# Side-chain swaps in a nanobody against a putative F420-dependent enzyme

The target is a putative F420-dependent enzyme from the Terrabacteria group.

Target sequence: MRLNENVRQALTAGHPAHLVTLNEDGSPHVSVVWVGLDGDDIVCGHKTLHQKLKNIQRDARVALSMETGGKTKGLDNYLVINGRASITEGGAPELLNRLAQIYIAPGTTYAPSGTPPGYITRITAERIHGTGPWGEE

Starting nanobody, numbered sequentially along the chain: EVQLVESGGGLVQPGRSLTLSCAASGFIFLDNLVGWYRQAPGKQRELVAAIIGGPIEYADSVKGRFTISRDNAKNSIYLQMNSLRPEDTALYYCAALDDEDNRVYWGQGTQVTVSS

The two are predicted to dock like this:
Amino acid sequence: MRLNENVRQALTAGHPAHLVTLNEDGSPHVSVVWVGLDGDDIVCGHKTLHQKLKNIQRDARVALSMETGGKTKGLDNYLVINGRASITEGGAPELLNRLAQIYIAPGTTYAPSGTPPGYITRITAERIHGTGPWGEE
Amino acid sequence: EVQLVESGGGLVQPGRSLTLSCAASGFIFLDNLVGWYRQAPGKQRELVAAIIGGPIEYADSVKGRFTISRDNAKNSIYLQMNSLRPEDTALYYCAALDDEDNRVYWGQGTQVTVSS
């Protein structure tokens, strides 16, 4: 799915995101992640193979939500994305260092040299909704 | 509830020294990122010094003048600031990262003002 500029700005502004994955029994698993963009793909970096990554490897369906700041007609803005995710090995230290400039502060090194390659979650958006200028589809 | 509490800020003359302290409660300092950041009026928050699992990193502007240290038994970190300059004037924050959820804890900050 192509992301409009307002969605892209929200996904790169350093808002903590709630990532929902599905456990083996179908129950929801919720965690907080940092998000960034690679083209129209939403990306997260991880040092280890956490439960949320194992969930994605079994069932690619995910949801992502965040409070984005600002108001529309007196209501707080938020963004929700339903999509599918995949897991690849490698690239996590570089991604996490880039995101740390936004989520922590300029100059931060989150993953120093020699950090193992980790994992990247890549999310393709299928539906976007919420309060705000998201251009819902 | 996790809290980080900074102390030791104040008004000092150029060339003098200060020591900042940060104590954590409700949180066990781990082998993750812990450090000091600062924000001057009208500027972005920037790194001052951090301990990242073992290695120590300093901003270029403070190398040789500032020293970060950690006391795990007291669950505390410190920033020794020597040869202070007017450009060091800022609100100084303690930060700690919980790696499991990419969560950063911030203190409320302690003001350092370097002026004649």

All structures and binding effects described here are computed predictions, not measurements.

## Step 1: E57Q

Would dropping E57Q mean missing a better binder?

Result: Yes, keep it; predicted binding is far better than for the starting design.

In the binder's CDR2 loop, E57 hydrogen-bonds to target T109. Q57 keeps that bond and also bonds to the backbone of target G107 and T109. An amide can donate hydrogen bonds where a carboxylate cannot, which probably suits this loop. This variant becomes the baseline, the design on which further swaps are made.

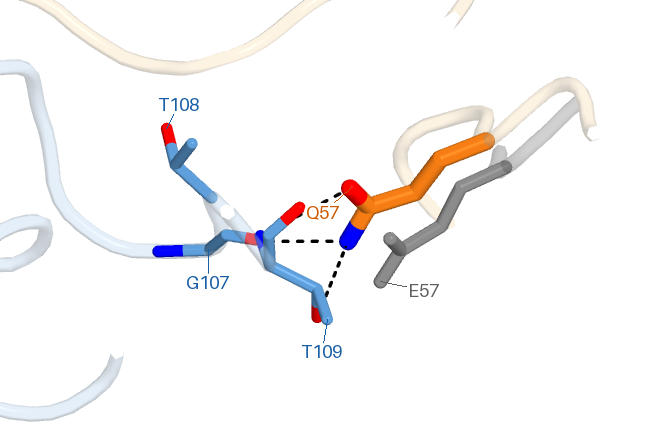
E57Q beside target G107, T108 and T109, with the old side chain gray, the new one orange and target residues blue. Dashes in these pictures mark polar contacts in a single prediction; the discussion ignores those that don't recur across predictions.

## Step 2: Q57H

What is the expected affinity change for Q57H?

Result: A large decrease, so Q57 stays.

The variant cannot be placed reliably on the target, leaving its contacts unknown. A rigid ring may be unable to reproduce glutamine's bonds to target G107 and T109.

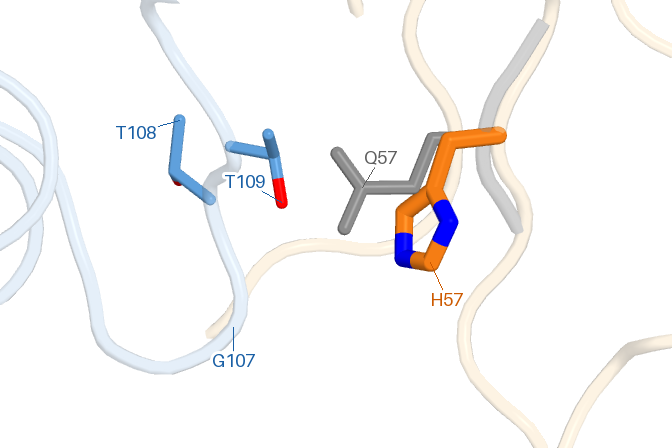
Q57H laid onto the earlier design's pose, near target G107, T108 and T109.

## Step 3: E100D

Does E100D retain less affinity than the baseline?

Result: No, it is predicted to retain about the same.

In CDR3, E100 rests against target H50, while the shorter aspartate finds no lasting partner. That contact seems to contribute little, and the baseline keeps E100.

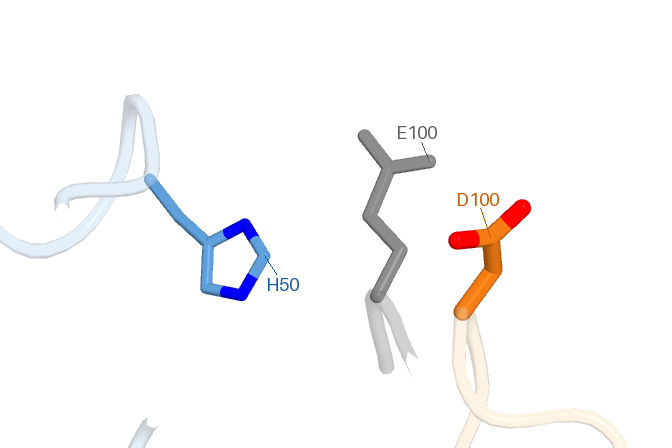
E100D near target H50.

## Step 4: D101E and N102L

Would discarding D101E with N102L mean losing a better binder?

Result: Yes, the pair is predicted to bind better and joins the baseline.

CDR3 position 101 only grazes the target before and after. L102 preserves asparagine's packing and backbone hydrogen bond with target W34, and also reaches target V33. Extra nonpolar contact may outweigh the losses elsewhere: binder I52 leaves target P112, and Q57 loses some bonding to target G107 and T109. Neither swap can be credited alone.

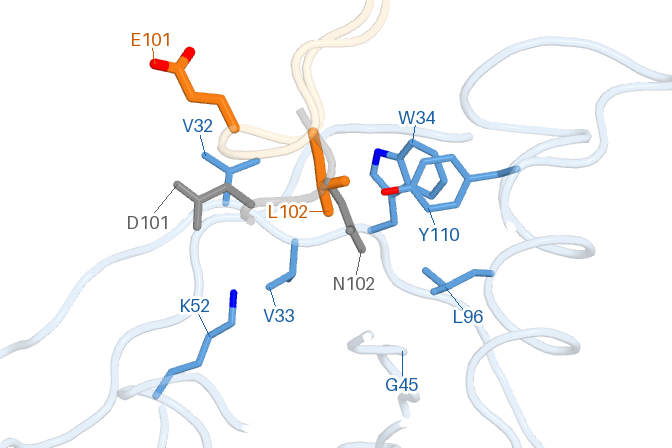
N102L and D101E near target V32, V33, W34 and Y110.

## Step 5: I52V and L97W

How is affinity expected to change with I52V and L97W?

Result: It falls sharply, and neither swap is kept.

In CDR2, V52 retains isoleucine's contact with target Y110 and adds P112. In CDR3, L97 lies against target W34 and Y110, whereas W97 meets I104, T108 and Y110. Binder D99 even gains a salt bridge to target K47, so the contacts do not explain the fall. Tryptophan may be too bulky, though I52V could also contribute.

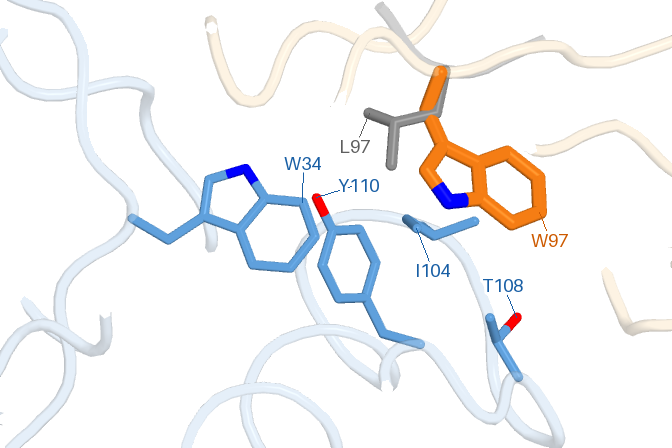
L97W among target W34, I104, T108 and Y110.

## Step 6: L30G and L97V

Does the variant with L30G and L97V hold less affinity than the baseline?

Result: No, it is predicted to hold more, and both swaps carry forward.

CDR1 position 30 has no stable target contact in either form. V97 keeps target Y110 and trades W34 for I104. Binder D99 gains a salt bridge to target K47, while L102 exchanges target V33 for Y110. A compact residue at 97 may help CDR3 settle, but an indirect effect of G30 remains possible.

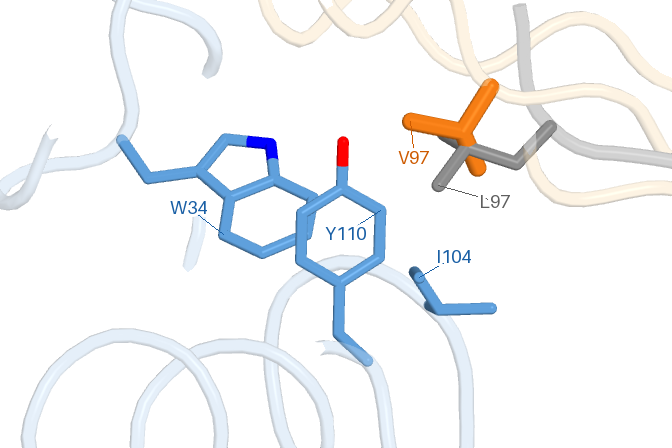
L97V among target W34, I104 and Y110.

## Step 7: L33V

Would leaving out L33V mean missing a better binder?

Result: No, drop it; predicted binding declines.

Both leucine and valine at this CDR1 position touch target Y110. Binder I52 and Q57 gain contacts around target T109, but framework Y37 loses its hydrogen bond to target T108. The shorter side chain may alter how this target loop sits.

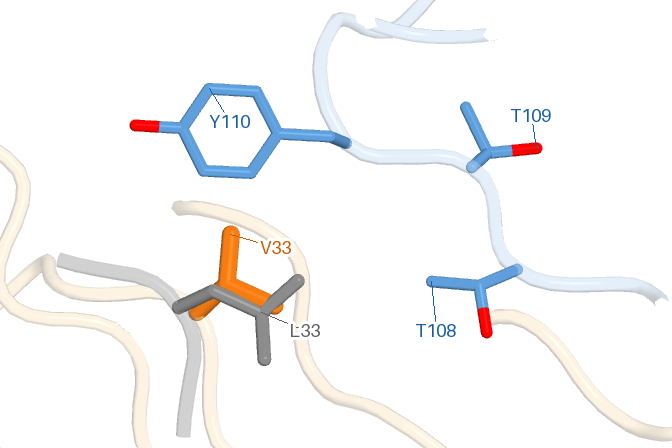
L33V beside target T108, T109 and Y110.

## Step 8: E101R and L102S

What affinity change is expected from E101R with L102S?

Result: None to speak of, so the baseline stands.

Binder position 101 remains peripheral despite its reversed charge. S102 gives up leucine's packing against target W34 and Y110, but contacts V32 and V33 and bonds to the V32 backbone. These changes may offset each other, and the backbone hydrogen bond to target W34 survives.

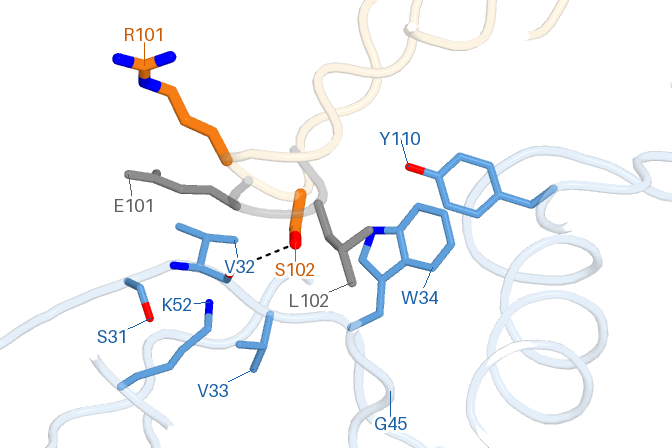
L102S and E101R near target V32, V33, W34 and Y110.

## Step 9: L33K and E101L

Do L33K and E101L leave less affinity than the baseline has?

Result: Yes, predicted affinity is lower, and both are set aside.

K33 still touches target Y110 but brings a positive charge near target K47, while L101 only brushes target V32. Binder I52 and Q57 gain contacts around target T109, yet Y37, I52 and V97 lose their links to target T108, Y110 and I104, respectively. Charge repulsion is a plausible cause, although L33K is not tested alone.

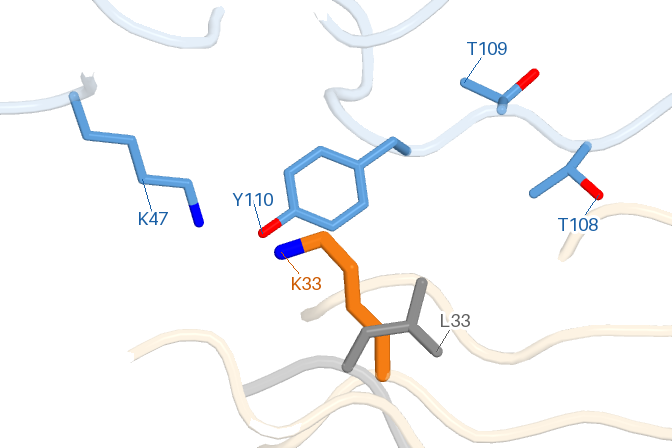
L33K near target K47 and Y110.

## Step 10: V97Y

Would passing over V97Y cost us a better binder?

Result: No, drop it; predicted binding declines steeply.

Y97 adds target W34 to valine's contacts with I104 and Y110. However, binder D99 loses its salt bridge to target K47, and L102 stops packing against target W34 and Y110. The large ring appears to gain its place at its neighbours' expense, consistent with the tryptophan variant in step 5.

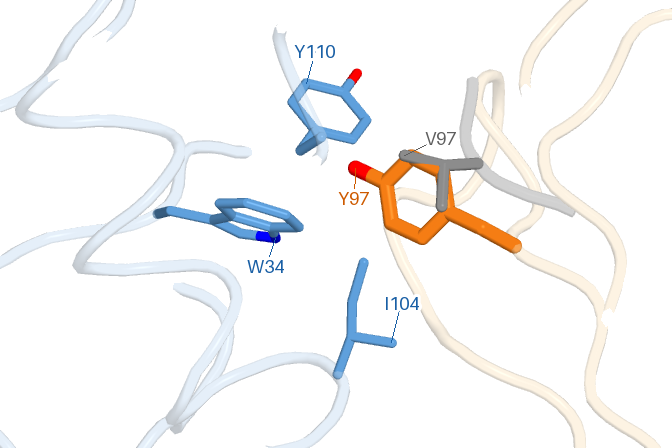
V97Y among target W34, I104 and Y110.

## Step 11: V104F

What is the expected effect of V104F on affinity?

Result: A large decrease, so the binder keeps V104.

This CDR3 valine sits against target W34. Phenylalanine loses that contact and only skims target Y103, while binder I52 leaves target Y110. The ring probably cannot fit where valine does, and added hydrogen bonds from binder Q57 do not compensate.

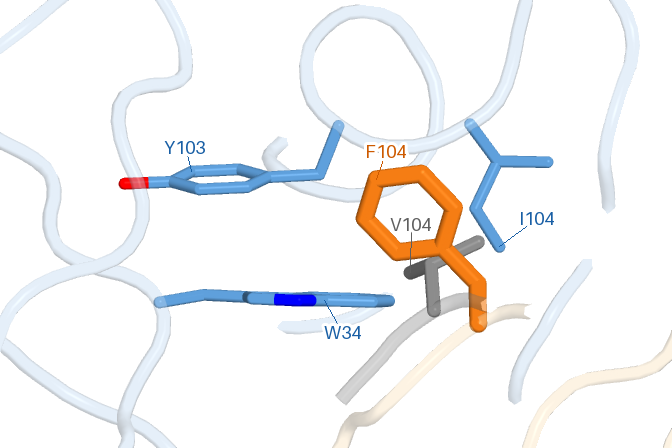
Binder V104F near target W34, Y103 and I104.

## Step 12: E101M

Does E101M retain less affinity than the baseline?

Result: No, modelled affinity is about level, and E101 stays.

Methionine, like glutamate, hardly reaches the target, although binder L102 picks up target V33. With so little contact, the chemistry at 101 seems unimportant.

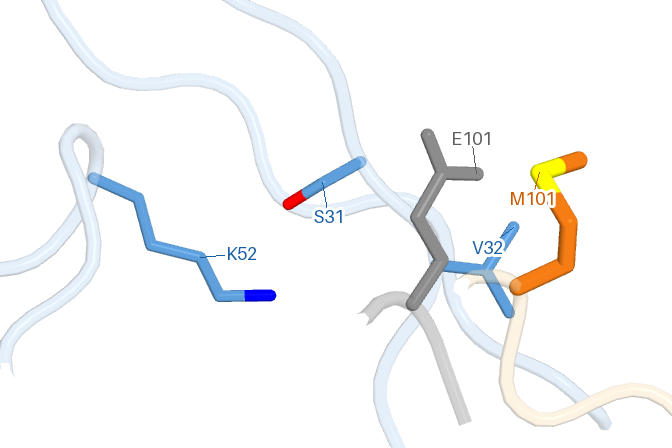
E101M near target S31, V32 and K52.

## Step 13: E100S and L102Y

Would dropping E100S with L102Y mean overlooking a better binder?

Result: No, predicted binding is about the same, and neither is adopted.

S100 loses glutamate's faint contact with target H50 and K52. Y102 keeps the packing and backbone bond with target W34, trading contact with Y110 for a bond to the G45 backbone. Binder V97 also gains target W34. Position 102 may be tolerant because its backbone bond persists across side chains.

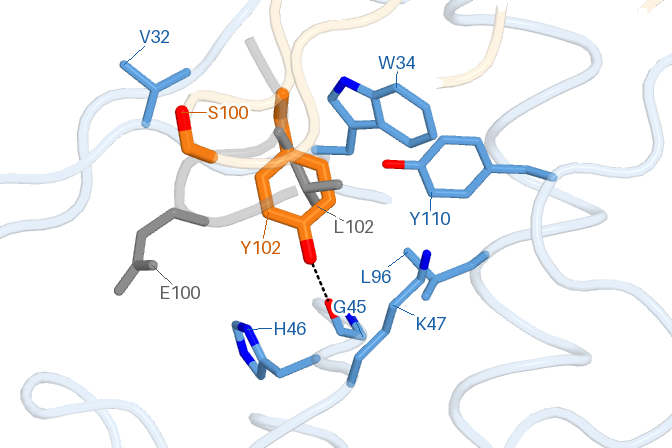
L102Y and E100S near target W34, G45 and Y110.

## Step 14: L33I

Which way is affinity expected to move with L33I?

Result: Down, so L33 remains.

Isoleucine still meets target Y110, but binder I52 and V97 both lose that ring, even as I52 and Q57 gain contacts around target T109. Like valine, isoleucine branches next to the backbone, a shape that may disturb the packing leucine supports.

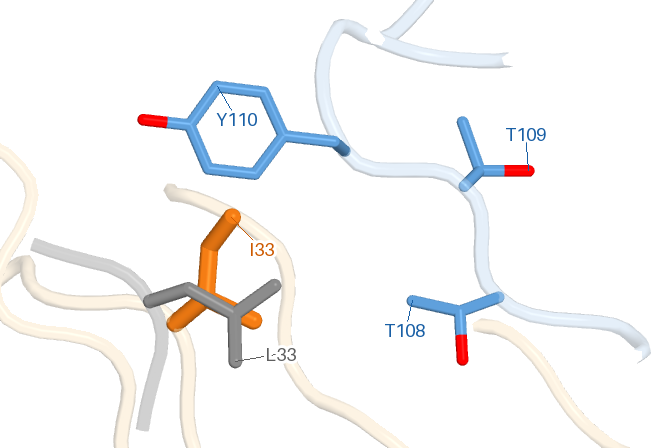
L33I beside target T108, T109 and Y110.

## Step 15: E100R

Does E100R hold less affinity than the baseline?

Result: No, computed affinity is much the same, and the baseline is unchanged.

E100 only brushes target H50 and K52, and arginine makes no persistent contact. Even a charge reversal seems to matter little at this edge of the interface.

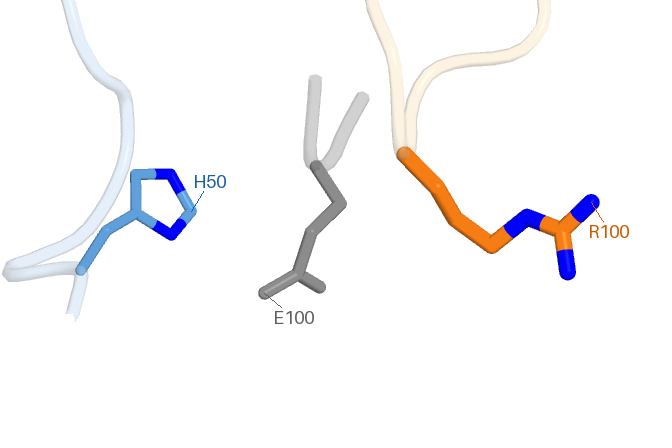
E100R near target H50.

## Step 16: P55F

Would omitting P55F mean missing a better binder?

Result: Yes, keep it; it is predicted to bind better and becomes the baseline.

In CDR2, P55 scarcely reaches target P112, whereas F55 lies against both T109 and P112. Aromatic rings often pack well against proline, and the longer reach plausibly covers surface that was left open.

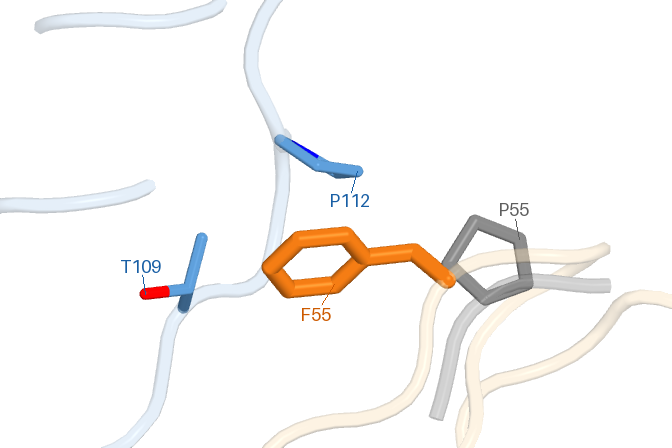
P55F beside target T109 and P112.

## What this target wants from a binder

The best design overall carries L30G, P55F, E57Q, L97V, D101E and N102L. It is predicted to bind far better than the start, with a confidently modelled interface.

Final sequence: EVQLVESGGGLVQPGRSLTLSCAASGFIFGDNLVGWYRQAPGKQRELVAAIIGGFIQYADSVKGRFTISRDNAKNSIYLQMNSLRPEDTALYYCAAVDDEELRVYWGQGTQVTVSS

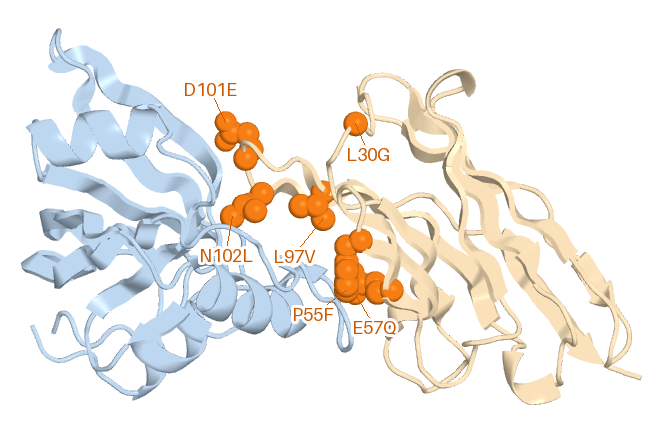
The final complex, with the target pale blue, the binder pale orange and side chains that differ from the start as orange spheres.

The predictions favor nonpolar packing around target Y110, supplied by binder L33, I52, V97 and L102, with F55 extending over target T109 and P112. Polar contacts flank this cluster. Binder Q57 bonds to the target T109 backbone, D99 pairs with target K47 and bonds to Y110, and position 102 makes a backbone bond to target W34.

The framework also takes part. Binder Y37 and W106 cover target I104, Y37 bonds to target T108, and Q44 and L47 engage target P106.

The favored side chains are leucine at 33, an aromatic ring at 55, glutamine at 57 and compact valines at 97 and 104. Positions 100 and 101 appear permissive, and 102 accepts several shapes. The predictions disfavor aromatic bulk at 97 or 104, histidine at 57, and beta-branching or, less certainly, positive charge at 33.